Binding a bacterial FtsK gamma domain with an antibody Fv

The site on this bacterial FtsK gamma domain-containing protein posed a mixed chemical problem. Its helices and loops set aromatic rings beside charged side chains, so an antibody had to cover hydrophobic surface without leaving polar groups unpaired.

Target: MKASEIDDRLYSEAVEFARQHACVWVAQLQRHFRIGFNHAAWLIERMQEEGVVTAPAWNGIRTVIHGGSDASK

Starting Fv: VH: EVQLVESGGDLVKPGGSLKLSCAASGFTISSSTMSWVRQTPDKRLEWVATIGRAGGRTYYPDTVKGRFTISRDNAKNTLYLQMSSLKSEDTAMYYCTRREISSSWRNAFREYWGQGTSVTVSS VL: NIMMTQSPSSLAVSAGEKVTMNCKSSQSFLLADEPQNFLAWYQQKPGQSPKLLIYWTSNRASGVPDRFTGSGSGTDFTLTISSVQTEDLAVYYCHQYNGGTPPTFGGGTKLEIK

Modelled complex:
Amino acid sequence: MKASEIDDRLYSEAVEFARQHACVWVAQLQRHFRIGFNHAAWLIERMQEEGVVTAPAWNGIRTVIHGGSDASK
Amino acid sequence: EVQLVESGGDLVKPGGSLKLSCAASGFTISSSTMSWVRQTPDKRLEWVATIGRAGGRTYYPDTVKGRFTISRDNAKNTLYLQMSSLKSEDTAMYYCTRREISSSWRNAFREYWGQGTSVTVSS
Amino acid sequence: NIMMTQSPSSLAVSAGEKVTMNCKSSQSFLLADEPQNFLAWYQQKPGQSPKLLIYWTSNRASGVPDRFTGSGSGTDFTLTISSVQTEDLAVYYCHQYNGGTPPTFGGGTKLEIK
């Protein structure tokens, strides 16, 4: 299995995890997926870029955006 | 190849207005978070504006909020910064920037910067 | 807003020497029980745009030589160049991008080669 396919699968799992928990943050992803900071930071920043979660509050907590990715209007 | 080319910088008087452009090539501007960052004559860097992908959310620091507007024209693949009520402290080189989130966490993202366009606000 | 303070403001070293420069934030990047490492370093050579050097405190951007090392946590961060080369003449900026606060830059450290 290609590294890119493994990363895409984990990302999809992270998106589903986020939607079941309403709020997400980096340490939560690290513990749940047993991954380091860089990997978890990538997941959450990709989710923000794709409109799955908000930008973080000052304490790093993000909320899930209902309706998924925010496409061009 | 990704390229960002800024234009529209000029000499303007305090209180004036100016619209900067950033022509993008090698990617679709609507699929990326884009920002403006400025560098003042003393070489300090200051973030000025961000627009989320698809023309969604915009963000500004208090120093420019209400005076500057970031926008994009997807048909022209061009990012804009509309500046009004210009002050001498807005004198700077203005860069547009793009962050690309990678499909791999090991090389998580790249950043691209244009060459800059110079704005001078002087009486 | 998070203020970023860099030191020293400038330094000059001979080629081959080790250089360490510092960046201190006015607030910790920690969430409860875990550090948050959203700090970057930029290199700006004379006449050029800034270039991303280090992201997430310690990750080298693509094409960055391994002589560049970033480290730190909490409020204190460092950039180290293990054996300075003449092409490393630049101003180096630290930058925080927590996403939930306005991103800010340090004032820069100018590196000169004797």
């Amino acid at each position: 299995m290609k590294a890119s396919e493994i990363d895409d699968r984990l990302y999809s799992e992270a998106v589903e995890f986020a939607r079941q928990h309403a709020c997400v943050w980096v340490a939560q992803l690290q513990r749940h997926f047993r991954i380091g900071f860089n990997h978890a930071a990538w997941l959450i920043e990709r989710m923000q870029e794709e409109g799955v979660v908000t930008a973080p509050a000052w304490n790093g907590i993000r909320t899930v955006i209902h309706g998924g990715s925010d496409a061009s209007k | 190849e990704v390229q960002l080319v800024e234009s529209g910088g000029d000499l303007v008087k305090p209180g004036g207005s100016l619209k900067l452009s950033c022509a993008a090539s090698g990617f679709t501007i609507s699929s990326s978070t884009m920002s403006w960052v400025r560098q003042t004559p003393d070489k300090r860097l200051e973030w000025v504006a961000t627009i989320g992908r698809a023309g969604g959310r915009t963000y500004y620091p208090d120093t420019v909020k209400g005076r500057f507007t970031i926008s994009r024209d997807n048909a022209k693949n061009t990012l804009y910064l509309q500046m009004s009520s210009l002050k001498s402290e807005d004198t700077a080189m203005y860069y547009c920037t793009r962050r690309e989130i990678s499909s791999s966490w090991r090389n998580a993202f790249r950043e691209y910067w244009g060459q800059g366009t110079s704005v001078t606000v002087s009486s | 807003n998070i203020m970023m303070t860099q030191s020293p403001s400038s330094l000059a070293v001979s080629a081959g020497e080790k250089v360490t420069m510092n960046c201190k934030s006015s607030q910790s990047f920690l969430l409860a029980d875990e550090p948050q490492n959203f700090l970057a370093w930029y290199q700006q050579k004379p006449g050029q745009s800034p270039k991303l050097l280090i992201y997430w405190t310690s990750n080298r951007a693509s094409g960055v030589p391994d002589r560049f090392t970033g480290s730190g946590s909490g409020t204190d961060f460092t950039l180290t160049i293990s054996s300075v080369q003449t092409e490393d003449l630049a101003v180096y900026y630290c930058h925080q991008y927590n996403g939930g606060t306005p991103p800010t830059f340090g004032g820069g450290t100018k590196l000169e080669i004797k």

All structures and changes in binding described here came from computation, not experiment. Numbering is sequential along each chain. Antibody residues are marked heavy or light, and unmarked residues are the target's. Each design was compared with the template, the best design up to then, beginning with the starting Fv.

1. Mutating heavy alanine 108 to glycine in CDR-H3 was computed to be favorable, and this design became the template. Both residues only grazed Trp42, so the benefit was probably indirect, perhaps from extra room or backbone freedom. Heavy Arg53 gained a salt bridge to Glu50 and light Trp56 a hydrogen bond to Glu45, while heavy Thr33 lost one to Glu49.

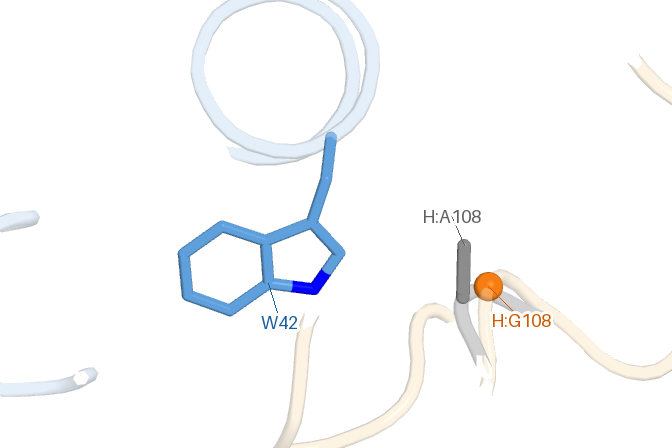
Heavy alanine 108 to glycine near Trp42, with the old side chain gray, the new one orange and target residues blue. Each close-up shows one of several predicted models, with close polar atoms joined by dashes; the text goes by what most predictions agree on, which may be fewer bonds.

2. Heavy phenylalanine 109 to asparagine, also in CDR-H3, was computed to be unfavorable. Neither residue did more than brush Glu45, but heavy Ile101 lost its packing against Arg46 and Glu49. The ring may have supported the loop from behind.

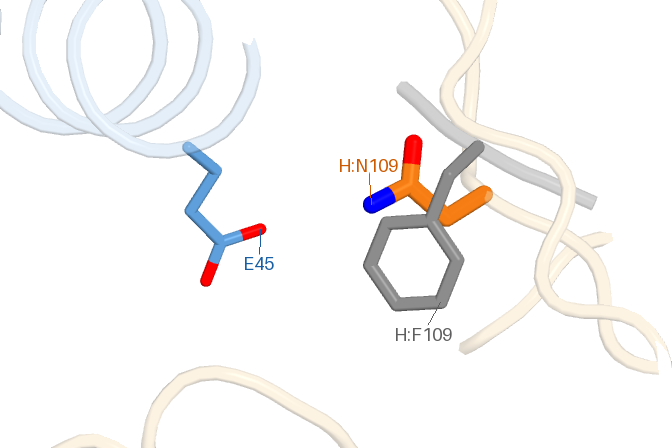
Heavy phenylalanine 109 to asparagine, with Glu45.

3. Together, heavy glycine 108 to methionine and light glutamate 34 to methionine were computed to be strongly unfavorable. The complex could not be modelled reliably. Light Glu34, in CDR-L1, had packed against Ala27 and formed a salt bridge with Arg31, which methionine cannot do, but the blame could not be divided between the mutations.

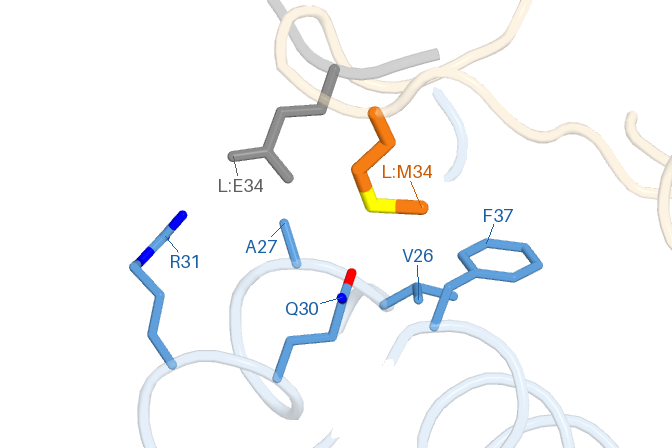
Light glutamate 34 to methionine, with Val26, Ala27, Arg31 and Phe37.

4. Heavy serine 104 to histidine in CDR-H3 was computed to be neutral. Histidine preserved the hydrogen bond to Asp7 and added packing against Ala3 and Asp7, without evident benefit.

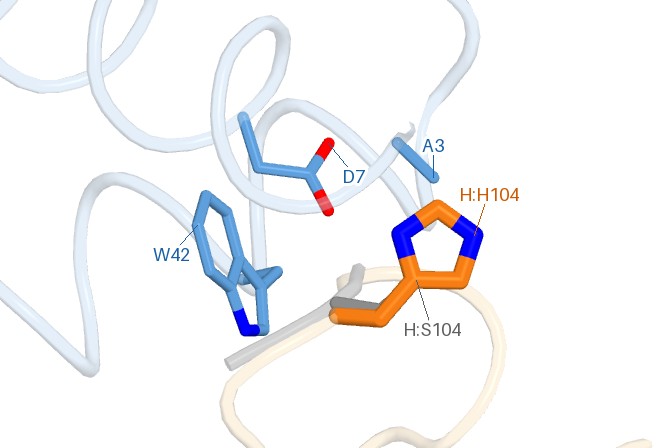
Heavy serine 104 to histidine, with Ala3, Asp7 and Trp42.

5. Changing heavy glycine 56 to phenylalanine in CDR-H2 left predicted binding about the same. Glycine had skimmed Asp70, whereas the ring lay against Ala71. Covering a small residue near the target's C-terminus apparently offered little.

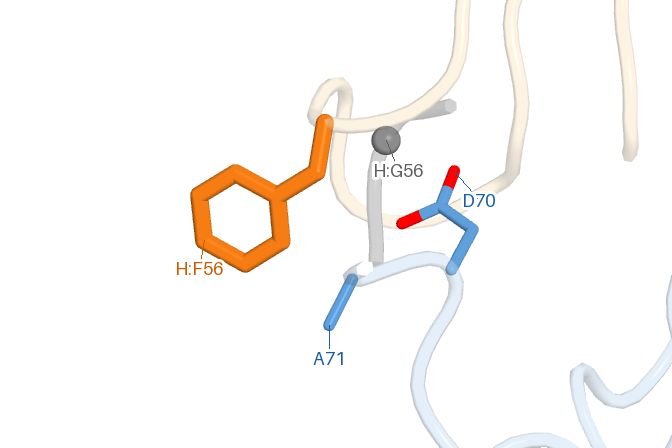
Heavy glycine 56 to phenylalanine near Asp70 and Ala71, with the old binder overlaid on the new pose.

6. Heavy isoleucine 101 to leucine, paired with light leucine 31 to glutamine, was computed to be neutral. In CDR-H3, heavy Leu101 retained packing against Trp42, Arg46 and Glu49 and added Glu45. In CDR-L1, light Gln31 stayed against Trp25 and hydrogen-bonded to the Val26 and Gly60 backbones. The heavy Arg53 salt bridge and light Trp56 contacts with Glu45 disappeared, so gains and losses may have cancelled.

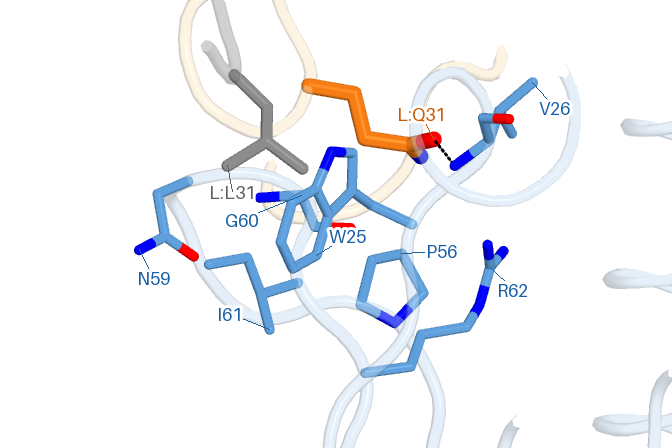
Light leucine 31 to glutamine, with Trp25, Val26, Asn59 and Gly60.

7. Heavy glycine 108 to tyrosine was computed to be unfavorable. The ring found no lasting target contact in place of the glancing one with Trp42. Since glycine had also beaten alanine, this position seemed to prefer minimal bulk, possibly for the sake of loop shape.

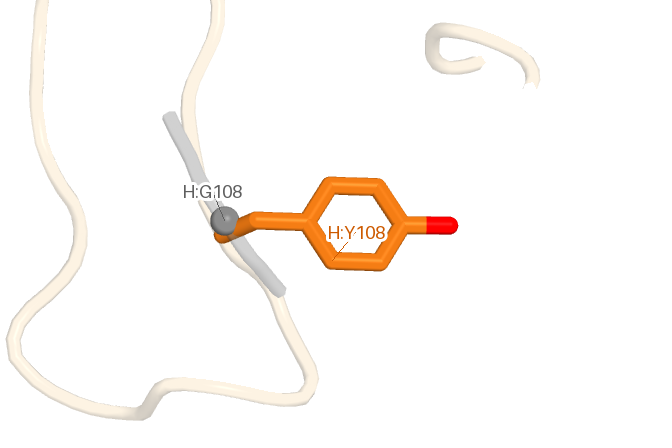
Heavy glycine 108 to tyrosine, with no target residue near enough to draw.

8. With heavy serine 104 to threonine, the computed change was favorable, giving a new template. The hydrogen bond to Asp7 gave way to packing against Ala3 and Ser4. Histidine had also reached Ala3 without benefit, so threonine's compact, branched shape may have fitted this helix better.

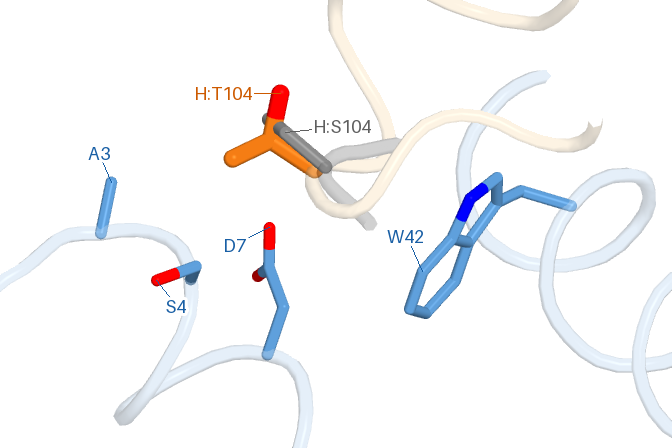
Heavy serine 104 to threonine, with Ala3, Ser4, Asp7 and Trp42.

9. Heavy threonine 33 to serine in CDR-H1 made no appreciable computed difference. The template's threonine had only grazed Glu49, while serine formed both backbone and side-chain hydrogen bonds to it. Such exposed bonds may gain little over bonds to water.

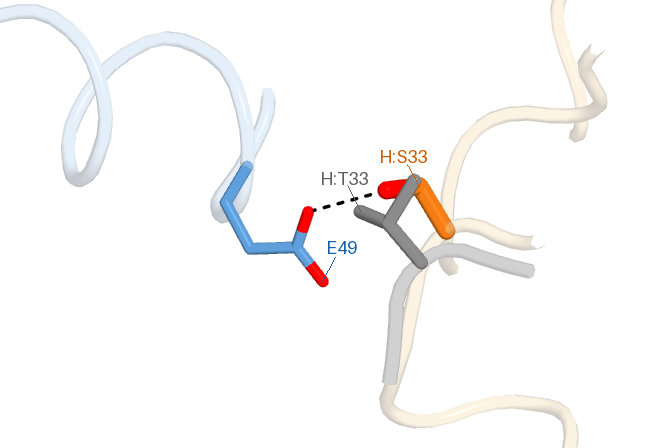
Heavy threonine 33 to serine, with Glu49.

10. The combination of heavy alanine 54 to serine and light asparagine 37 to tyrosine was computed to be unfavorable. In CDR-H2, heavy Ser54 lost a marginal contact with Ser69, and nearby heavy Arg57 left Ile65. In CDR-L1, light Tyr37 kept its packing against Phe37, added Val26 and hydrogen-bonded to Arg62. These contacts did not reveal which mutation was costly.

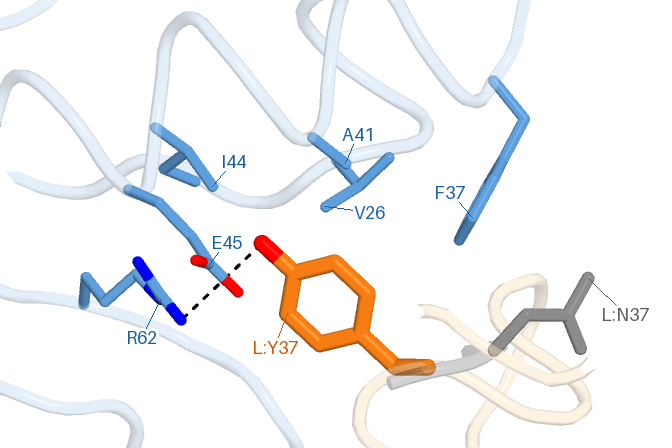
Light asparagine 37 to tyrosine, with Val26, Phe37 and Arg62.

11. Heavy serine 102 to leucine with light leucine 30 to glycine was computed to be favorable, and both entered the template. Heavy position 102, in CDR-H3, kept its backbone hydrogen bond to Trp42. In CDR-L1, a faint contact with Asn59 was replaced by a bond between the light Gly30 and Trp58 backbones, and light Gln36 took over from light Asn37 against Phe37. Glycine may have allowed a closer approach, though neither mutation was tested alone.

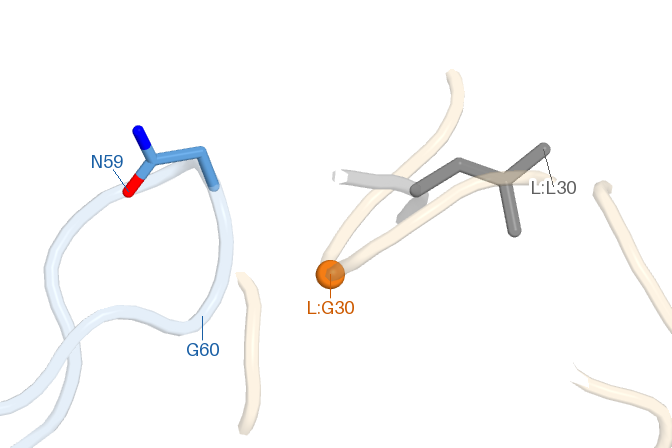
Light leucine 30 to glycine, with Asn59 and Gly60.

12. Light glycine 30 to threonine was computed to be unfavorable. The backbone bond to Trp58 vanished, and light Phe38 and light Asn98 both lost Arg62. Leucine had also lacked the Trp58 bond, suggesting that it depended on glycine's small size or flexibility.

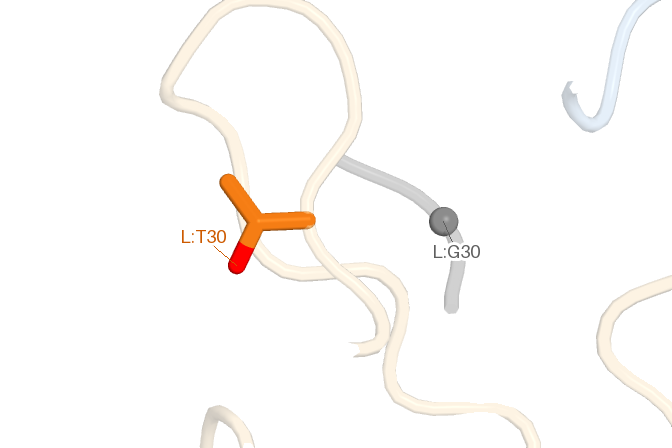
Light glycine 30 to threonine, with the old binder overlaid on the new pose and no target residue near enough to draw.

13. For heavy threonine 33 to lysine, the computed effect was strongly unfavorable. The template's threonine had by then regained both hydrogen bonds to Glu49. Lysine kept only the backbone one and formed no salt bridge, while contacts with Ile65, Val26 and Arg62 weakened elsewhere. Given that serine was tolerated, lysine was probably too long.

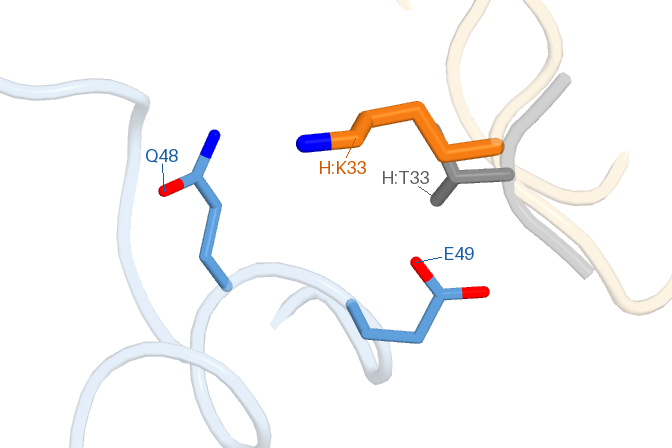
Heavy threonine 33 to lysine, with Gln48 and Glu49.

14. Light glycine 100 to phenylalanine in CDR-L3 was computed to be very unfavorable. The ring packed against Ala57, but the backbone hydrogen bond moved from Ala57 to Pro56. Light Glu34 lost Val26 and Ala27, and light Phe38 lost Arg62, suggesting that the added bulk displaced the light chain.

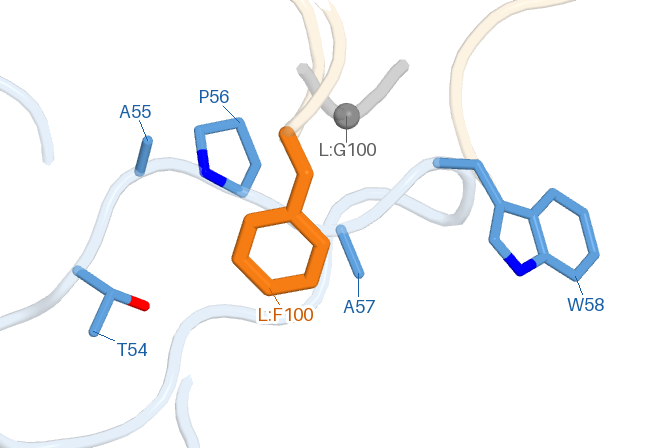
Light glycine 100 to phenylalanine, with Pro56, Ala57 and Trp58.

15. Light leucine 31 to alanine was computed to be essentially neutral. Alanine still packed against Trp25 and added a bond between its backbone and that of Asn59. As with the earlier glutamine, a large hydrophobic side chain seemed unnecessary.

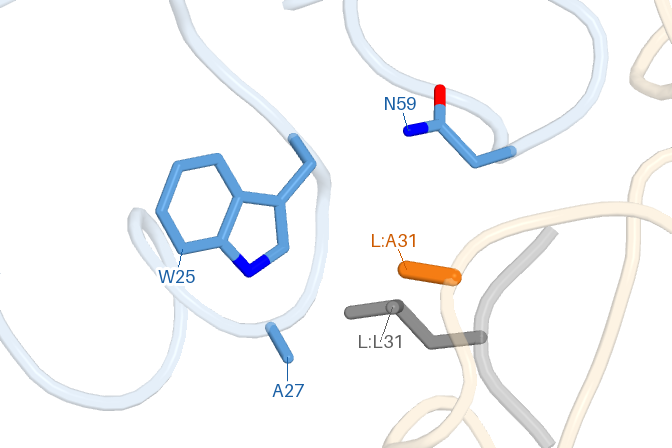
Light leucine 31 to alanine, with Trp25, Ala27 and Asn59.

16. Heavy serine 103 to lysine plus light asparagine 37 to glycine was computed to be unfavorable. Before and after, the CDR-H3 residue merely skirted Ser4, Asp7 and Trp42, and the CDR-L1 residue Phe37. Light Phe38 and light Asn98 lost Arg62, perhaps through a loop shift that could not be assigned to either mutation.

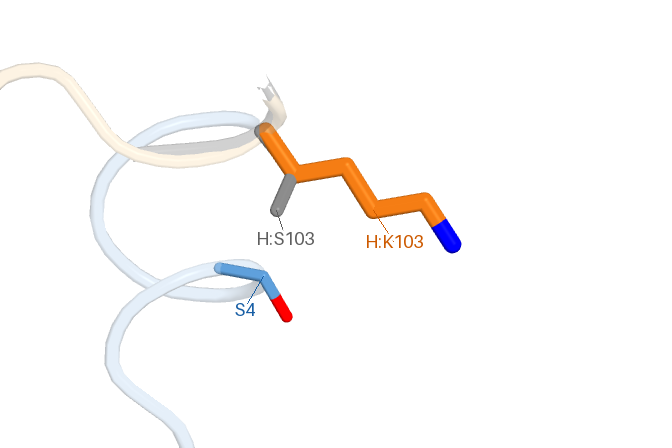
Heavy serine 103 to lysine, with Ser4.

17. Mutation of light asparagine 98 to threonine in CDR-L3 was computed to be strongly unfavorable. Asparagine had hydrogen-bonded to Arg62, whereas threonine only brushed Pro56 and Trp58. Light Phe38 also lost Arg62, and light Tyr97 its bond to Glu45. The amide's longer reach may have held this group of contacts together.

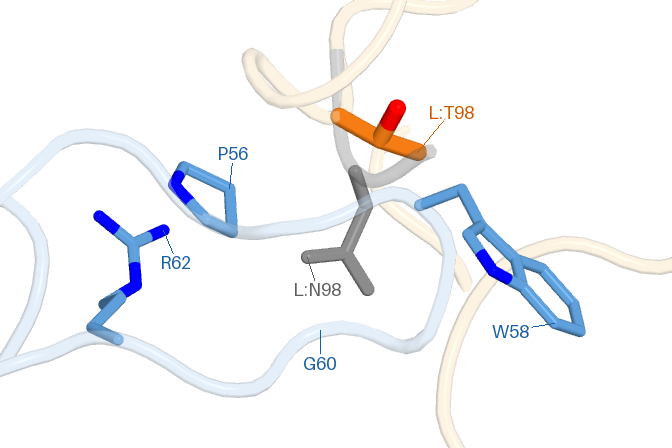
Light asparagine 98 to threonine, with Pro56, Trp58, Gly60 and Arg62.

18. Heavy serine 103 to glycine with light phenylalanine 29 to leucine was computed to be very unfavorable. Heavy position 103 remained marginal, light position 29 in CDR-L1 lost a faint contact with Trp58, and light Phe38 again left Arg62. These small changes did not explain so large a penalty, though either residue might have supported its loop.

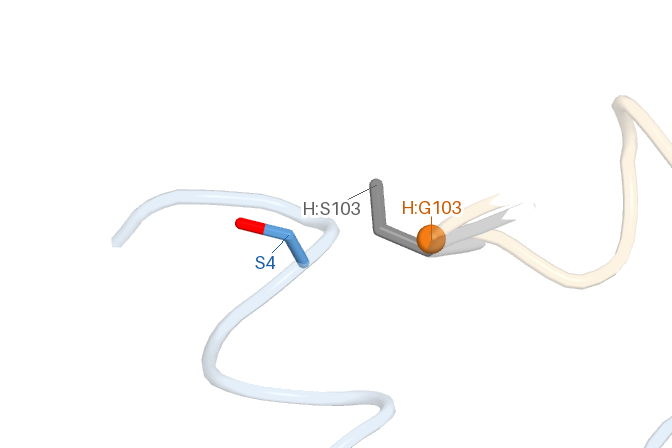
Heavy serine 103 to glycine, with Ser4.

Design 11 was the best overall, with a confidently modelled interface and far better predicted binding than the start. It carried heavy Leu102, heavy Thr104, heavy Gly108 and light Gly30.

Final Fv: VH: EVQLVESGGDLVKPGGSLKLSCAASGFTISSSTMSWVRQTPDKRLEWVATIGRAGGRTYYPDTVKGRFTISRDNAKNTLYLQMSSLKSEDTAMYYCTRREILSTWRNGFREYWGQGTSVTVSS VL: NIMMTQSPSSLAVSAGEKVTMNCKSSQSFGLADEPQNFLAWYQQKPGQSPKLLIYWTSNRASGVPDRFTGSGSGTDFTLTISSVQTEDLAVYYCHQYNGGTPPTFGGGTKLEIK

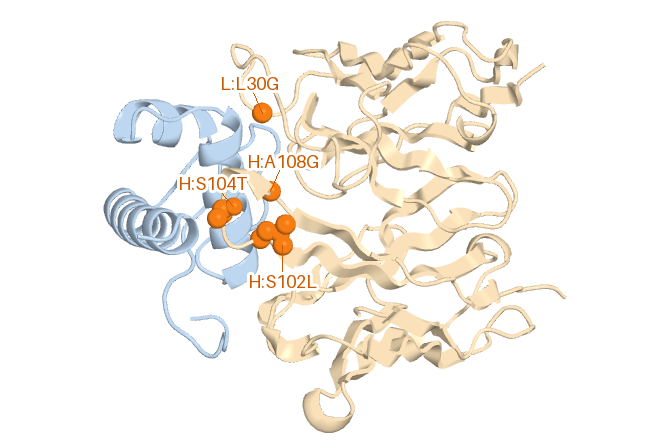
The final complex, with the target pale blue, the binder pale orange and side chains that differ from the start as orange spheres.

The predictions favored an aromatic and hydrophobic cover over the helix spanning Phe37 to Glu49, supplied by light Phe38, light Trp56, heavy Ile101 and heavy Trp105. Polar partners completed it: heavy Arg99, light Trp56 and light Tyr97 for Glu45, a small hydroxyl residue at heavy 33 for Glu49, and light Asn98 for Arg62. Threonine suited heavy 104, against Ala3 and Ser4. Glycine was preferred at heavy 108, and at light 30 and 100, where it paired with the Trp58 and Ala57 backbones. Light 31 was permissive. The predictions argued against enlarging those glycines, placing lysine at heavy 33, replacing heavy Phe109 with a small polar residue, or disturbing the contacts around Arg62.